# A minibinder against plastocyanin

The target is plastocyanin: MTLLTRRATLRLAATSFALPLAAAMARADGHATNHTVVIKDFAFTPANLQIKAGDTVTWVNQDSAQHSAWESTNNAFDIGLLSTGQSASLTFARAGAFNYRCRPHGNMRGSITIS

The starting minibinder is: QRYFAEALRRVTTAEALERVLDDMEAFVEREAKRVGKNAAEALAQLKRHIQQTKAHARKYAAKNGGKLTPKQLKKLKANGESYLELYREILQ

Co-folded model of the target and the binder:
Amino acid sequence: MTLLTRRATLRLAATSFALPLAAAMARADGHATNHTVVIKDFAFTPANLQIKAGDTVTWVNQDSAQHSAWESTNNAFDIGLLSTGQSASLTFARAGAFNYRCRPHGNMRGSITIS
Amino acid sequence: QRYFAEALRRVTTAEALERVLDDMEAFVEREAKRVGKNAAEALAQLKRHIQQTKAHARKYAAKNGGKLTPKQLKKLKANGESYLELYREILQ
């Protein structure tokens, strides 16, 4: 925990490289890490994502078709339809696992494991 | 819509895929004129999904000498099957 704490913050503050150091400081200080899932060619990338409790997942649609991410088994989440270039984010507060799909495209599937 | 499911199963080319999707789009458009407002809006969205799949198929084929790869064809046929399932859900 100490290596992920104030030392990483101090390096970030001095260097103005906020993104990598902000992610490290977020974890060290209990801040959420953001994970990006790219939607392209009727697929989620990465399809299987592992994150920590408190982290955020952001889906970004790079297809001309509309897509969503929907946990259909328990209806635990549905980010809604994203048009080209749109994004949506969810924060996962607790450990667990979800399998999800695109709502109009049932063969587009992904998973999130939260530890 | 057993007819569309059987037609999709037989598809082996980009051209055949587009023909089946054109027929599905026309069918969905006719159905949207015959149903109540909420179902008609959902069917209008389904029509847009079908149009977007056709556009993707054309884009893929343009990059590959007018042909879809087996993987691309399988994926886009599965999209067609999902649209039939969504149609049934809208009308239930």
């Amino acid at each position: 925990m100490t290596l992920l704490t104030r030392r990483a913050t101090l390096r970030l503050a001095a260097t103005s490289f906020a993104l990598p150091l902000a992610a490290a400081m977020a974890r060290a200080d209990g801040h959420a890490t953001n994970h990006t899932v790219v939607i392209k060619d009727f697929a989620f990338t990465p399809a299987n994502l592992q994150i920590k409790a408190g982290d955020t997942v952001t889906w970004v649609n790079q297809d001309s078709a509309q897509h969503s991410a929907w946990e259909s088994t328990n209806n635990a989440f549905d980010i809604g339809l994203l048009s080209t270039g749109q994004s949506a984010s969810l924060t996962f507060a607790r450990a667990g696992a979800f399998n999800y799909r695109c709502r109009p495209h049932g063969n587009m599937r992904g998973s999130i494991t939260i530890s | 819509q057993r007819y569309f499911a059987e037609a999709l199963r037989r598809v082996t080319t980009a051209e055949a895929l587009e023909r089946v999707l054109d027929d599905m789009e026309a069918f969905v458009e006719r159905e949207a004129k015959r149903v109540g407002k909420n179902a008609a809006e959902a069917l209008a969205q389904l029509k847009r999904h079908i149009q977007q799949t056709k556009a993707h198929a054309r884009k893929y084929a343009a990059k590959n000498g007018g042909k879809l790869t087996p993987k691309q064809l399988k994926k886009l046929k599965a999209n067609g099957e999902s649209y039939l399932e969504l149609y049934r859900e809208i009308l239930q």

All structures and binding effects described here are computed predictions, and none has been measured.

## Around target Asp41 and Phe42

Trial 1 makes the swap Y60I in the starting design, which serves as the baseline. Binder Tyr60, on helix 3, hydrogen-bonds to target Asp41. The variant ranks far lower, and the model cannot place it reliably on the target. Isoleucine has no side-chain donor to offer a carboxylate, which may explain the loss.

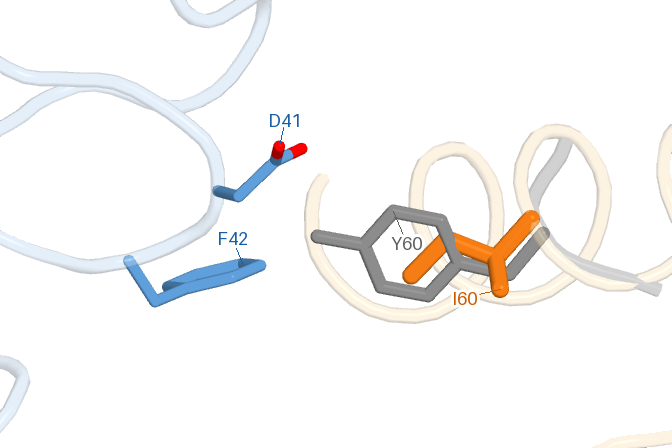
Y60I overlaid on the baseline pose, with the old side chain gray, the new one orange, and target Asp41 and Phe42 blue. Dashes in these pictures mark polar contacts in a single prediction; the text counts only contacts that most of the models share.

Trial 2, L76S, changes a helix 4 leucine that rests against target Phe42. The modelled interaction gets much weaker, with no dependable binding position. Serine is probably too small and polar to cover the phenyl ring.

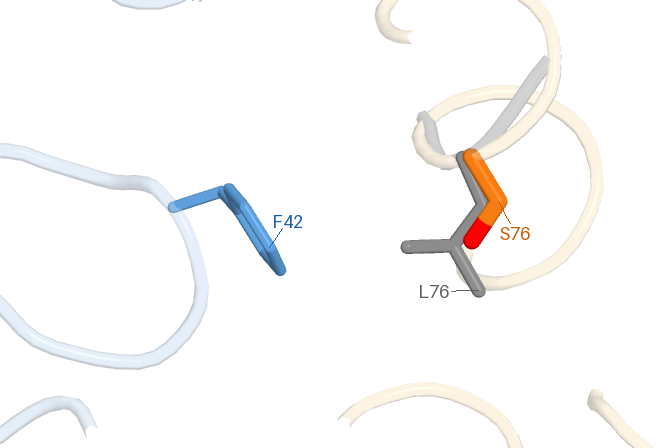
L76S beside target Phe42, overlaid on the baseline pose.

Trial 3 is H56S. Binder His56, on helix 3, lies against target Phe42, Asp63, Ser64 and Ala65 and hydrogen-bonds to Ser64. This variant is expected to be a far weaker binder. Its placement is uncertain, but a serine seems unable to span two target loops as the histidine ring does.

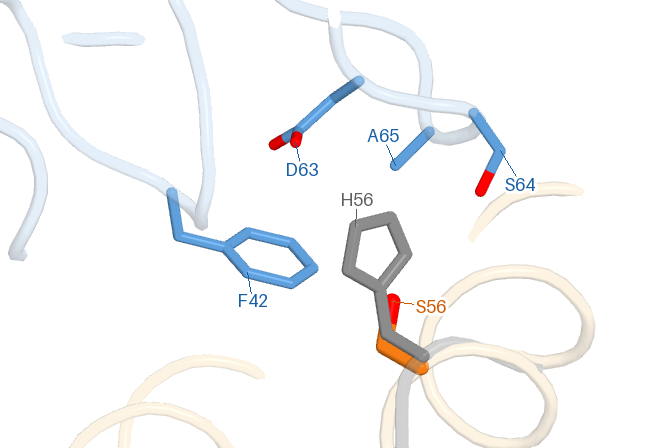
H56S on the baseline pose, with target Phe42, Asp63, Ser64 and Ala65.

## Near target Gly106, Asp41 and Pro104

In trial 4, S82G removes the helix 4 hydroxyl that hydrogen-bonds to the backbone of target Gly106. By the model, the design is much less likely to bind, and no clear complex emerges. The missing bond is a plausible cause, and glycine may also loosen the helix here.

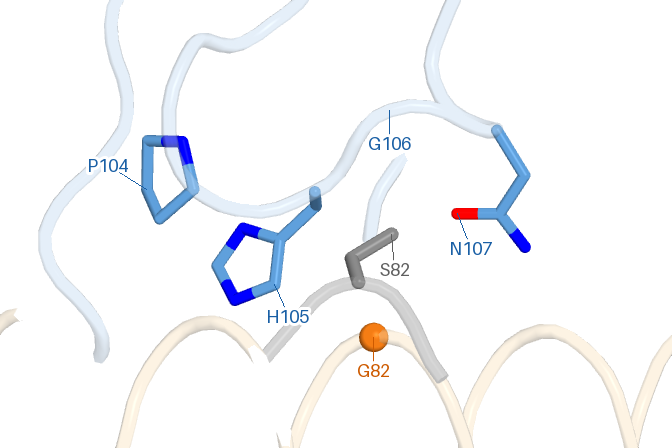
S82G next to target Pro104, His105, Gly106 and Asn107.

Trial 5 replaces the same serine, the partner of target Gly106, through S82L. It ranks far below the baseline and has no trustworthy pose. Leucine suits a helix but cannot make the serine's hydrogen bond, so the two swaps together suggest a need for the small polar side chain itself.

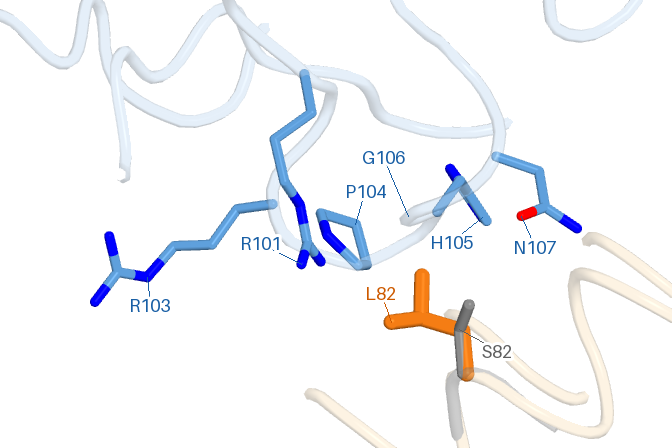
S82L on the baseline pose, with target Arg101 and Arg103 through Asn107.

Trial 6, Y60L, returns to the binder tyrosine that bonds to target Asp41. Predicted binding is much weaker, and the docking is unresolved. Leucine fares like isoleucine despite its different branching, which points to the lost ring or donor.

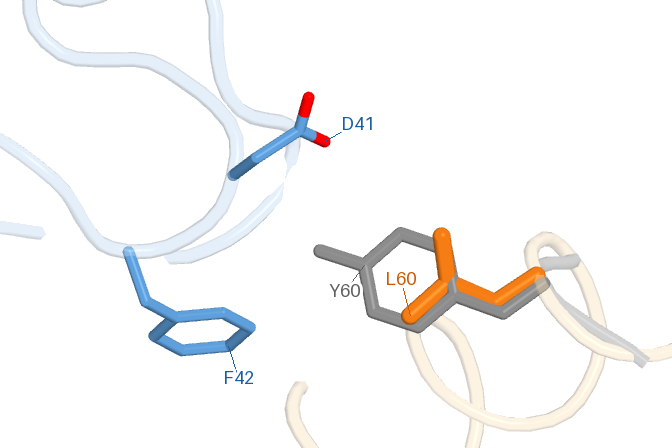
Y60L near target Asp41 and Phe42, overlaid on the baseline pose.

Trial 7 makes L86N on helix 4, where Leu86 has no consistent contact with the target. The variant ranks higher and becomes the baseline. Asn86 hydrogen-bonds to the backbone of target Pro104, and binder Asn79 and Ser82 gain bonds to target Asn107, although binder Tyr83 no longer leans on Pro104. The amide appears to give the helix a polar attachment to this loop that leucine cannot supply.

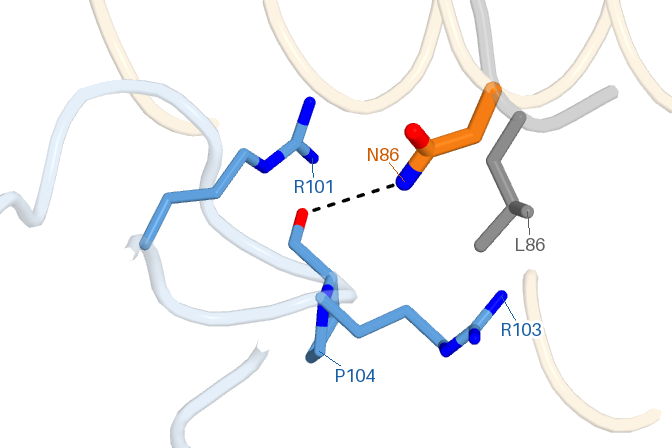
L86N with target Arg101, Arg103 and Pro104.

## Along binder helices 3 and 4

Trial 8 adds A78H to the baseline, which now carries Asn86. Binder Ala78, on helix 4, sits against target Asn107. The modelled interaction becomes far weaker, leaving no reliable contacts to inspect. An imidazole ring may be too bulky where the helix passes so close to the loop.

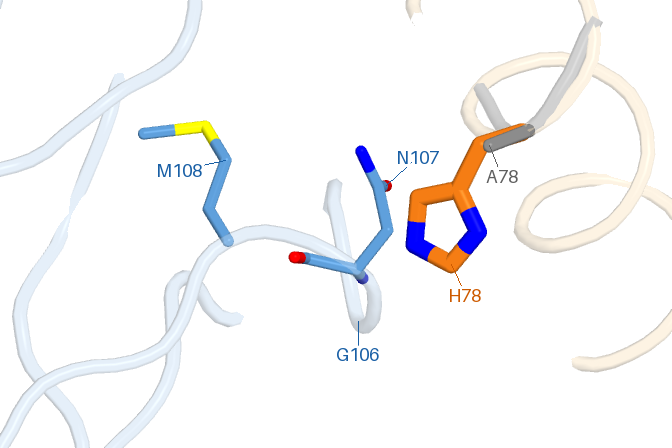
A78H on the baseline pose, with target Gly106, Asn107 and Met108.

Trial 9, L76I, exchanges the binder leucine on target Phe42 for its isomer. The design is much less likely to bind, by the model, and its position is uncertain. Hydrophobicity alone seems insufficient: isoleucine branches nearer the backbone, which could spoil both the helix and the fit against the ring.

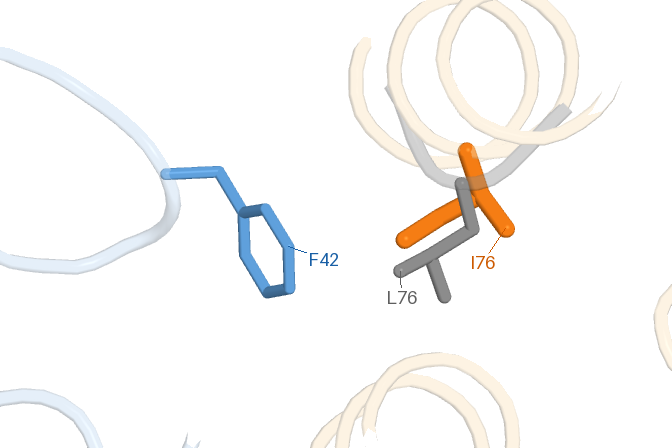
L76I beside target Phe42.

Trial 10 repeats Y60I with Asn86 present, again replacing the tyrosine bonded to target Asp41. It ranks far lower and finds no convincing pose. The added bonds on helix 4 apparently cannot make up for this change on helix 3.

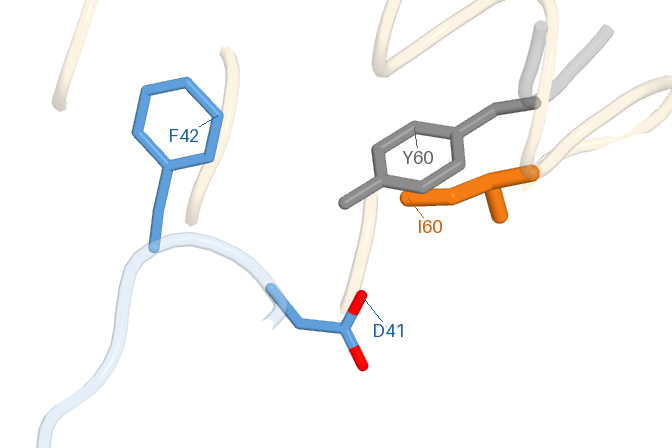
Y60I with target Asp41 and Phe42.

Trial 11 likewise retests Y60L at the binder's contact with target Asp41. A much weaker binder is expected, with no well-defined complex. Both aliphatic side chains have now fallen short in two backgrounds, supporting the inference that this site needs a ring, a donor or both.

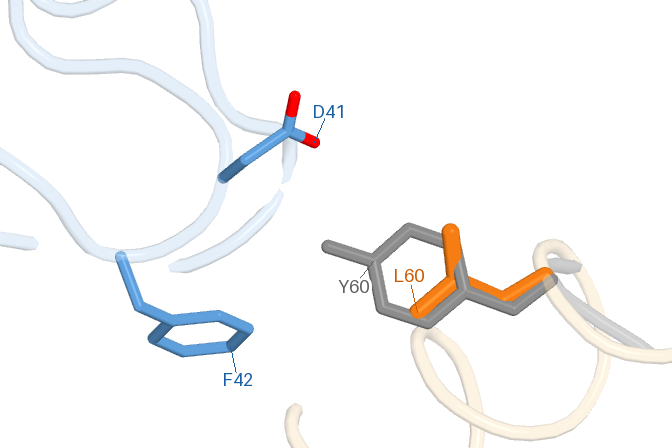
Y60L on the baseline pose, beside target Asp41 and Phe42.

In trial 12, N86Y replaces the binder amide that bonds to the backbone of target Pro104. The variant falls far down the ranking and cannot be placed with confidence. Tyrosine can also donate a hydrogen bond, but its hydroxyl sits much farther out, and its ring may crowd the loop.

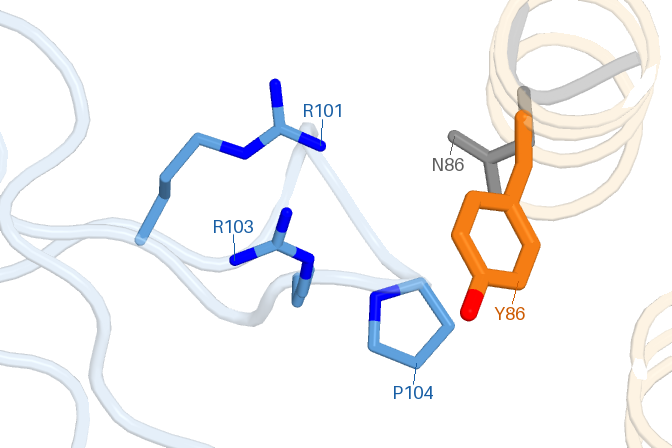
N86Y near target Arg101, Arg103 and Pro104.

## Beside target Asn107

Trial 13 is N79D. Binder Asn79, on helix 4, touches target Phe42 and His105 and hydrogen-bonds to Asn107. The modelled interaction weakens sharply, and the binding arrangement is unclear. Aspartate keeps the shape, so the likely costs are losing the amide donor and partly burying a negative charge.

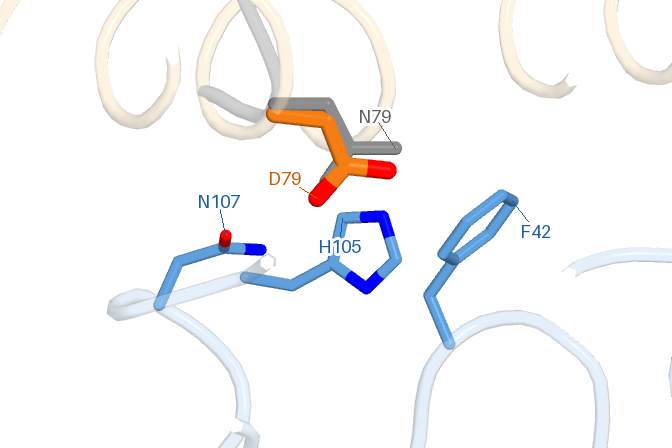
N79D on the baseline pose, among target Phe42, His105 and Asn107.

Trial 14, A78D, puts a carboxylate in place of the binder methyl group that meets target Asn107. It ranks about level with the baseline and is not kept. Asp78 still touches Asn107 and adds a bond to it through its own backbone, while binder His56 gains contact with target Ser64 and Ala65. Binder Asn79 and Ser82 lose their bonds to Asn107, so the gains and losses may cancel.

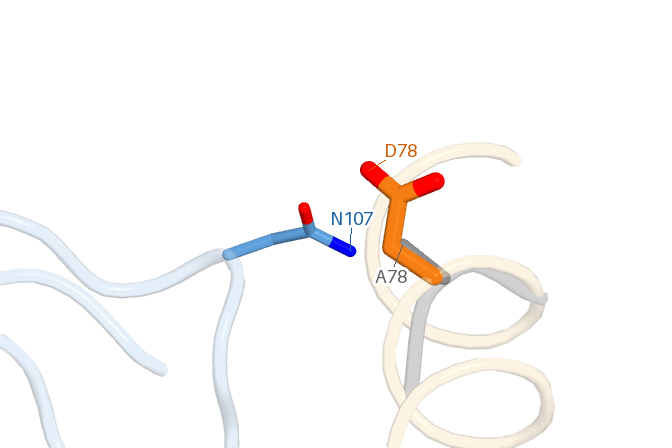
A78D beside target Asn107.

Trial 15, A78G, removes that same methyl group from beside target Asn107. The design is expected to be a stronger binder, and the baseline becomes A78G/L86N. Gly78 only grazes Asn107, but the backbone of binder Lys75 now bonds to that residue. Binder His56 also gains contact with target Ala65 and a bond to the backbone of Ser64. The benefit is probably indirect, with the freed space letting Asn107 approach the helix backbone.

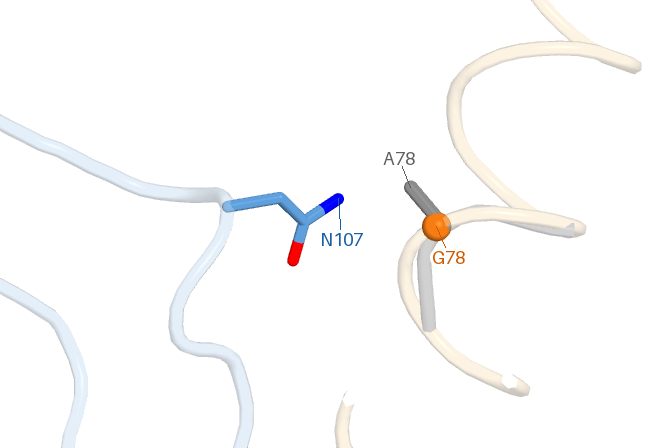
A78G beside target Asn107.

## The target's Phe42 and His105 loops

Trial 16 applies H56Q to this baseline. Binder His56 here contacts target Phe42, Asp63 and Ala65, and bonds to the Ser64 side chain and the backbones of Ser64 and Ala65. Binding becomes far less likely, by the model, with no credible pose. Glutamine can form hydrogen bonds too, so its result, alongside that of serine, suggests that the flat, rigid ring matters.

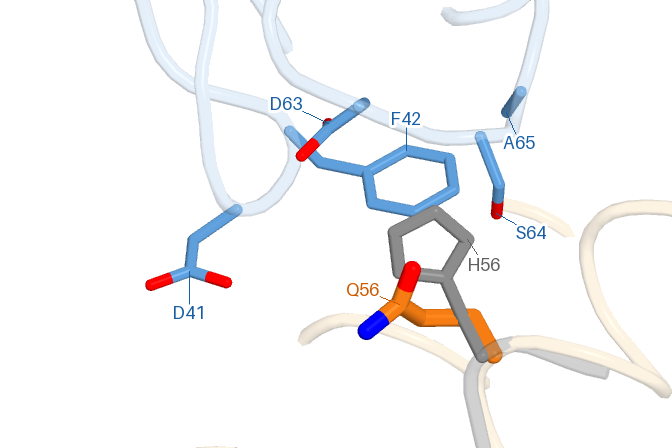
H56Q with target Asp41, Phe42, Asp63, Ser64 and Ala65.

Trial 17, L76F, gives the binder an aromatic ring where leucine meets target Phe42. The variant ranks lower. Phe76 keeps the contact, binder Tyr60 and Lys75 add interactions with target Asp41, and binder His49 trades its contact with target Leu81 for a bond to Gln66. Binder His56, however, loses its bonds to the backbones of target Ser64 and Ala65. The larger side chain may nudge helix 3 into a poorer fit.

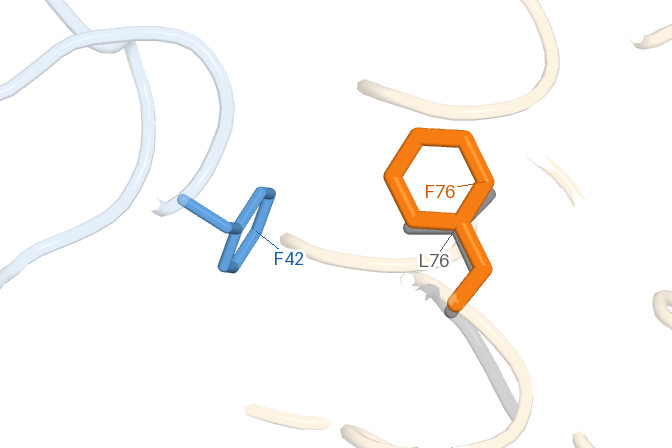
L76F next to target Phe42.

Trial 18 makes Y60W at the binder tyrosine bonded to target Asp41. The modelled interaction gets stronger, and the swap joins the baseline. Trp60 both hydrogen-bonds to Asp41 and lies against it. Binder His56 also bonds to Asp41, giving up its contact with target Asp63 and its bonds to Ser64. The indole plausibly preserves the donor that leucine and isoleucine lack while offering a broader surface than tyrosine.

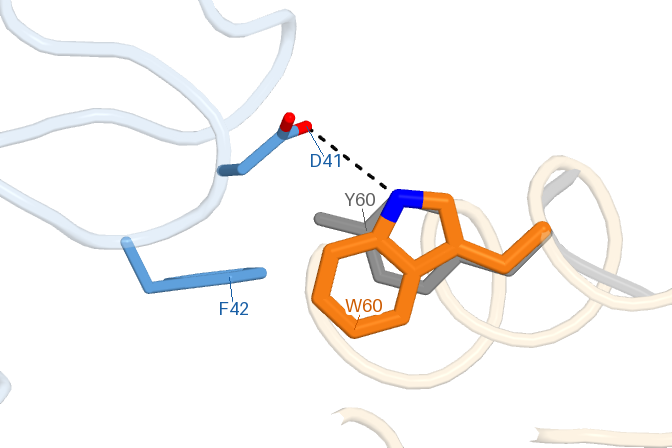
Y60W with target Asp41 and Phe42.

Trial 19 is S82P. Binder Ser82 now touches target His105 and bonds to Asn107 and the backbone of Gly106. The variant is expected to bind far more weakly, and its placement is unreliable. Like glycine and leucine, proline lacks the hydroxyl, which probably matters here, and it may also kink helix 4.

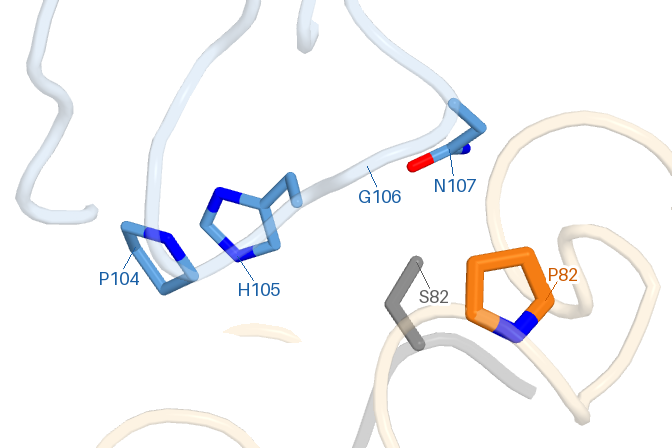
S82P on the baseline pose, with target Pro104, His105, Gly106 and Asn107.

## The whole interface

The best design of the series is Y60W/A78G/L86N, which ranks far above the start and has a confidently predicted interface.

Its sequence is: QRYFAEALRRVTTAEALERVLDDMEAFVEREAKRVGKNAAEALAQLKRHIQQTKAHARKWAAKNGGKLTPKQLKKLKGNGESYLENYREILQ

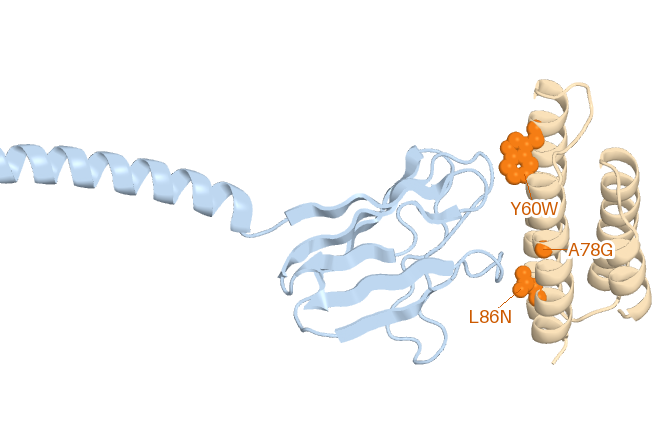
The final complex, with the target pale blue, the binder pale orange and the side chains that differ from the start as orange spheres.

At target Asp41 and Phe42, the predictions favor an aromatic hydrogen-bond donor at binder position 60, with tryptophan ahead of tyrosine, together with histidine at 56 and leucine at 76. They disfavor leucine or isoleucine at 60 and serine or glutamine at 56. Shape appears to count at 76, where even isoleucine and phenylalanine rank lower.

Along the target loop from Pro104 to Asn107, the predictions favor compact, neutral, polar side chains on the binder: Asn79, Ser82 and Asn86, the latter two reaching the target's backbone. Glycine at 78 seems to leave room for the loop. The things to avoid are a bulky ring at 78 or 86, a negative charge at 79 and loss of the hydroxyl at 82.

The rest of the modelled interface pairs binder His49 with target Leu81 and Pro104, binder Gln52 with target Ala65 and Gln66, binder Lys75 with target Phe42 and Asn107, and binder Tyr83 with target His105. No trial varies these positions, so their preferred side chains remain open.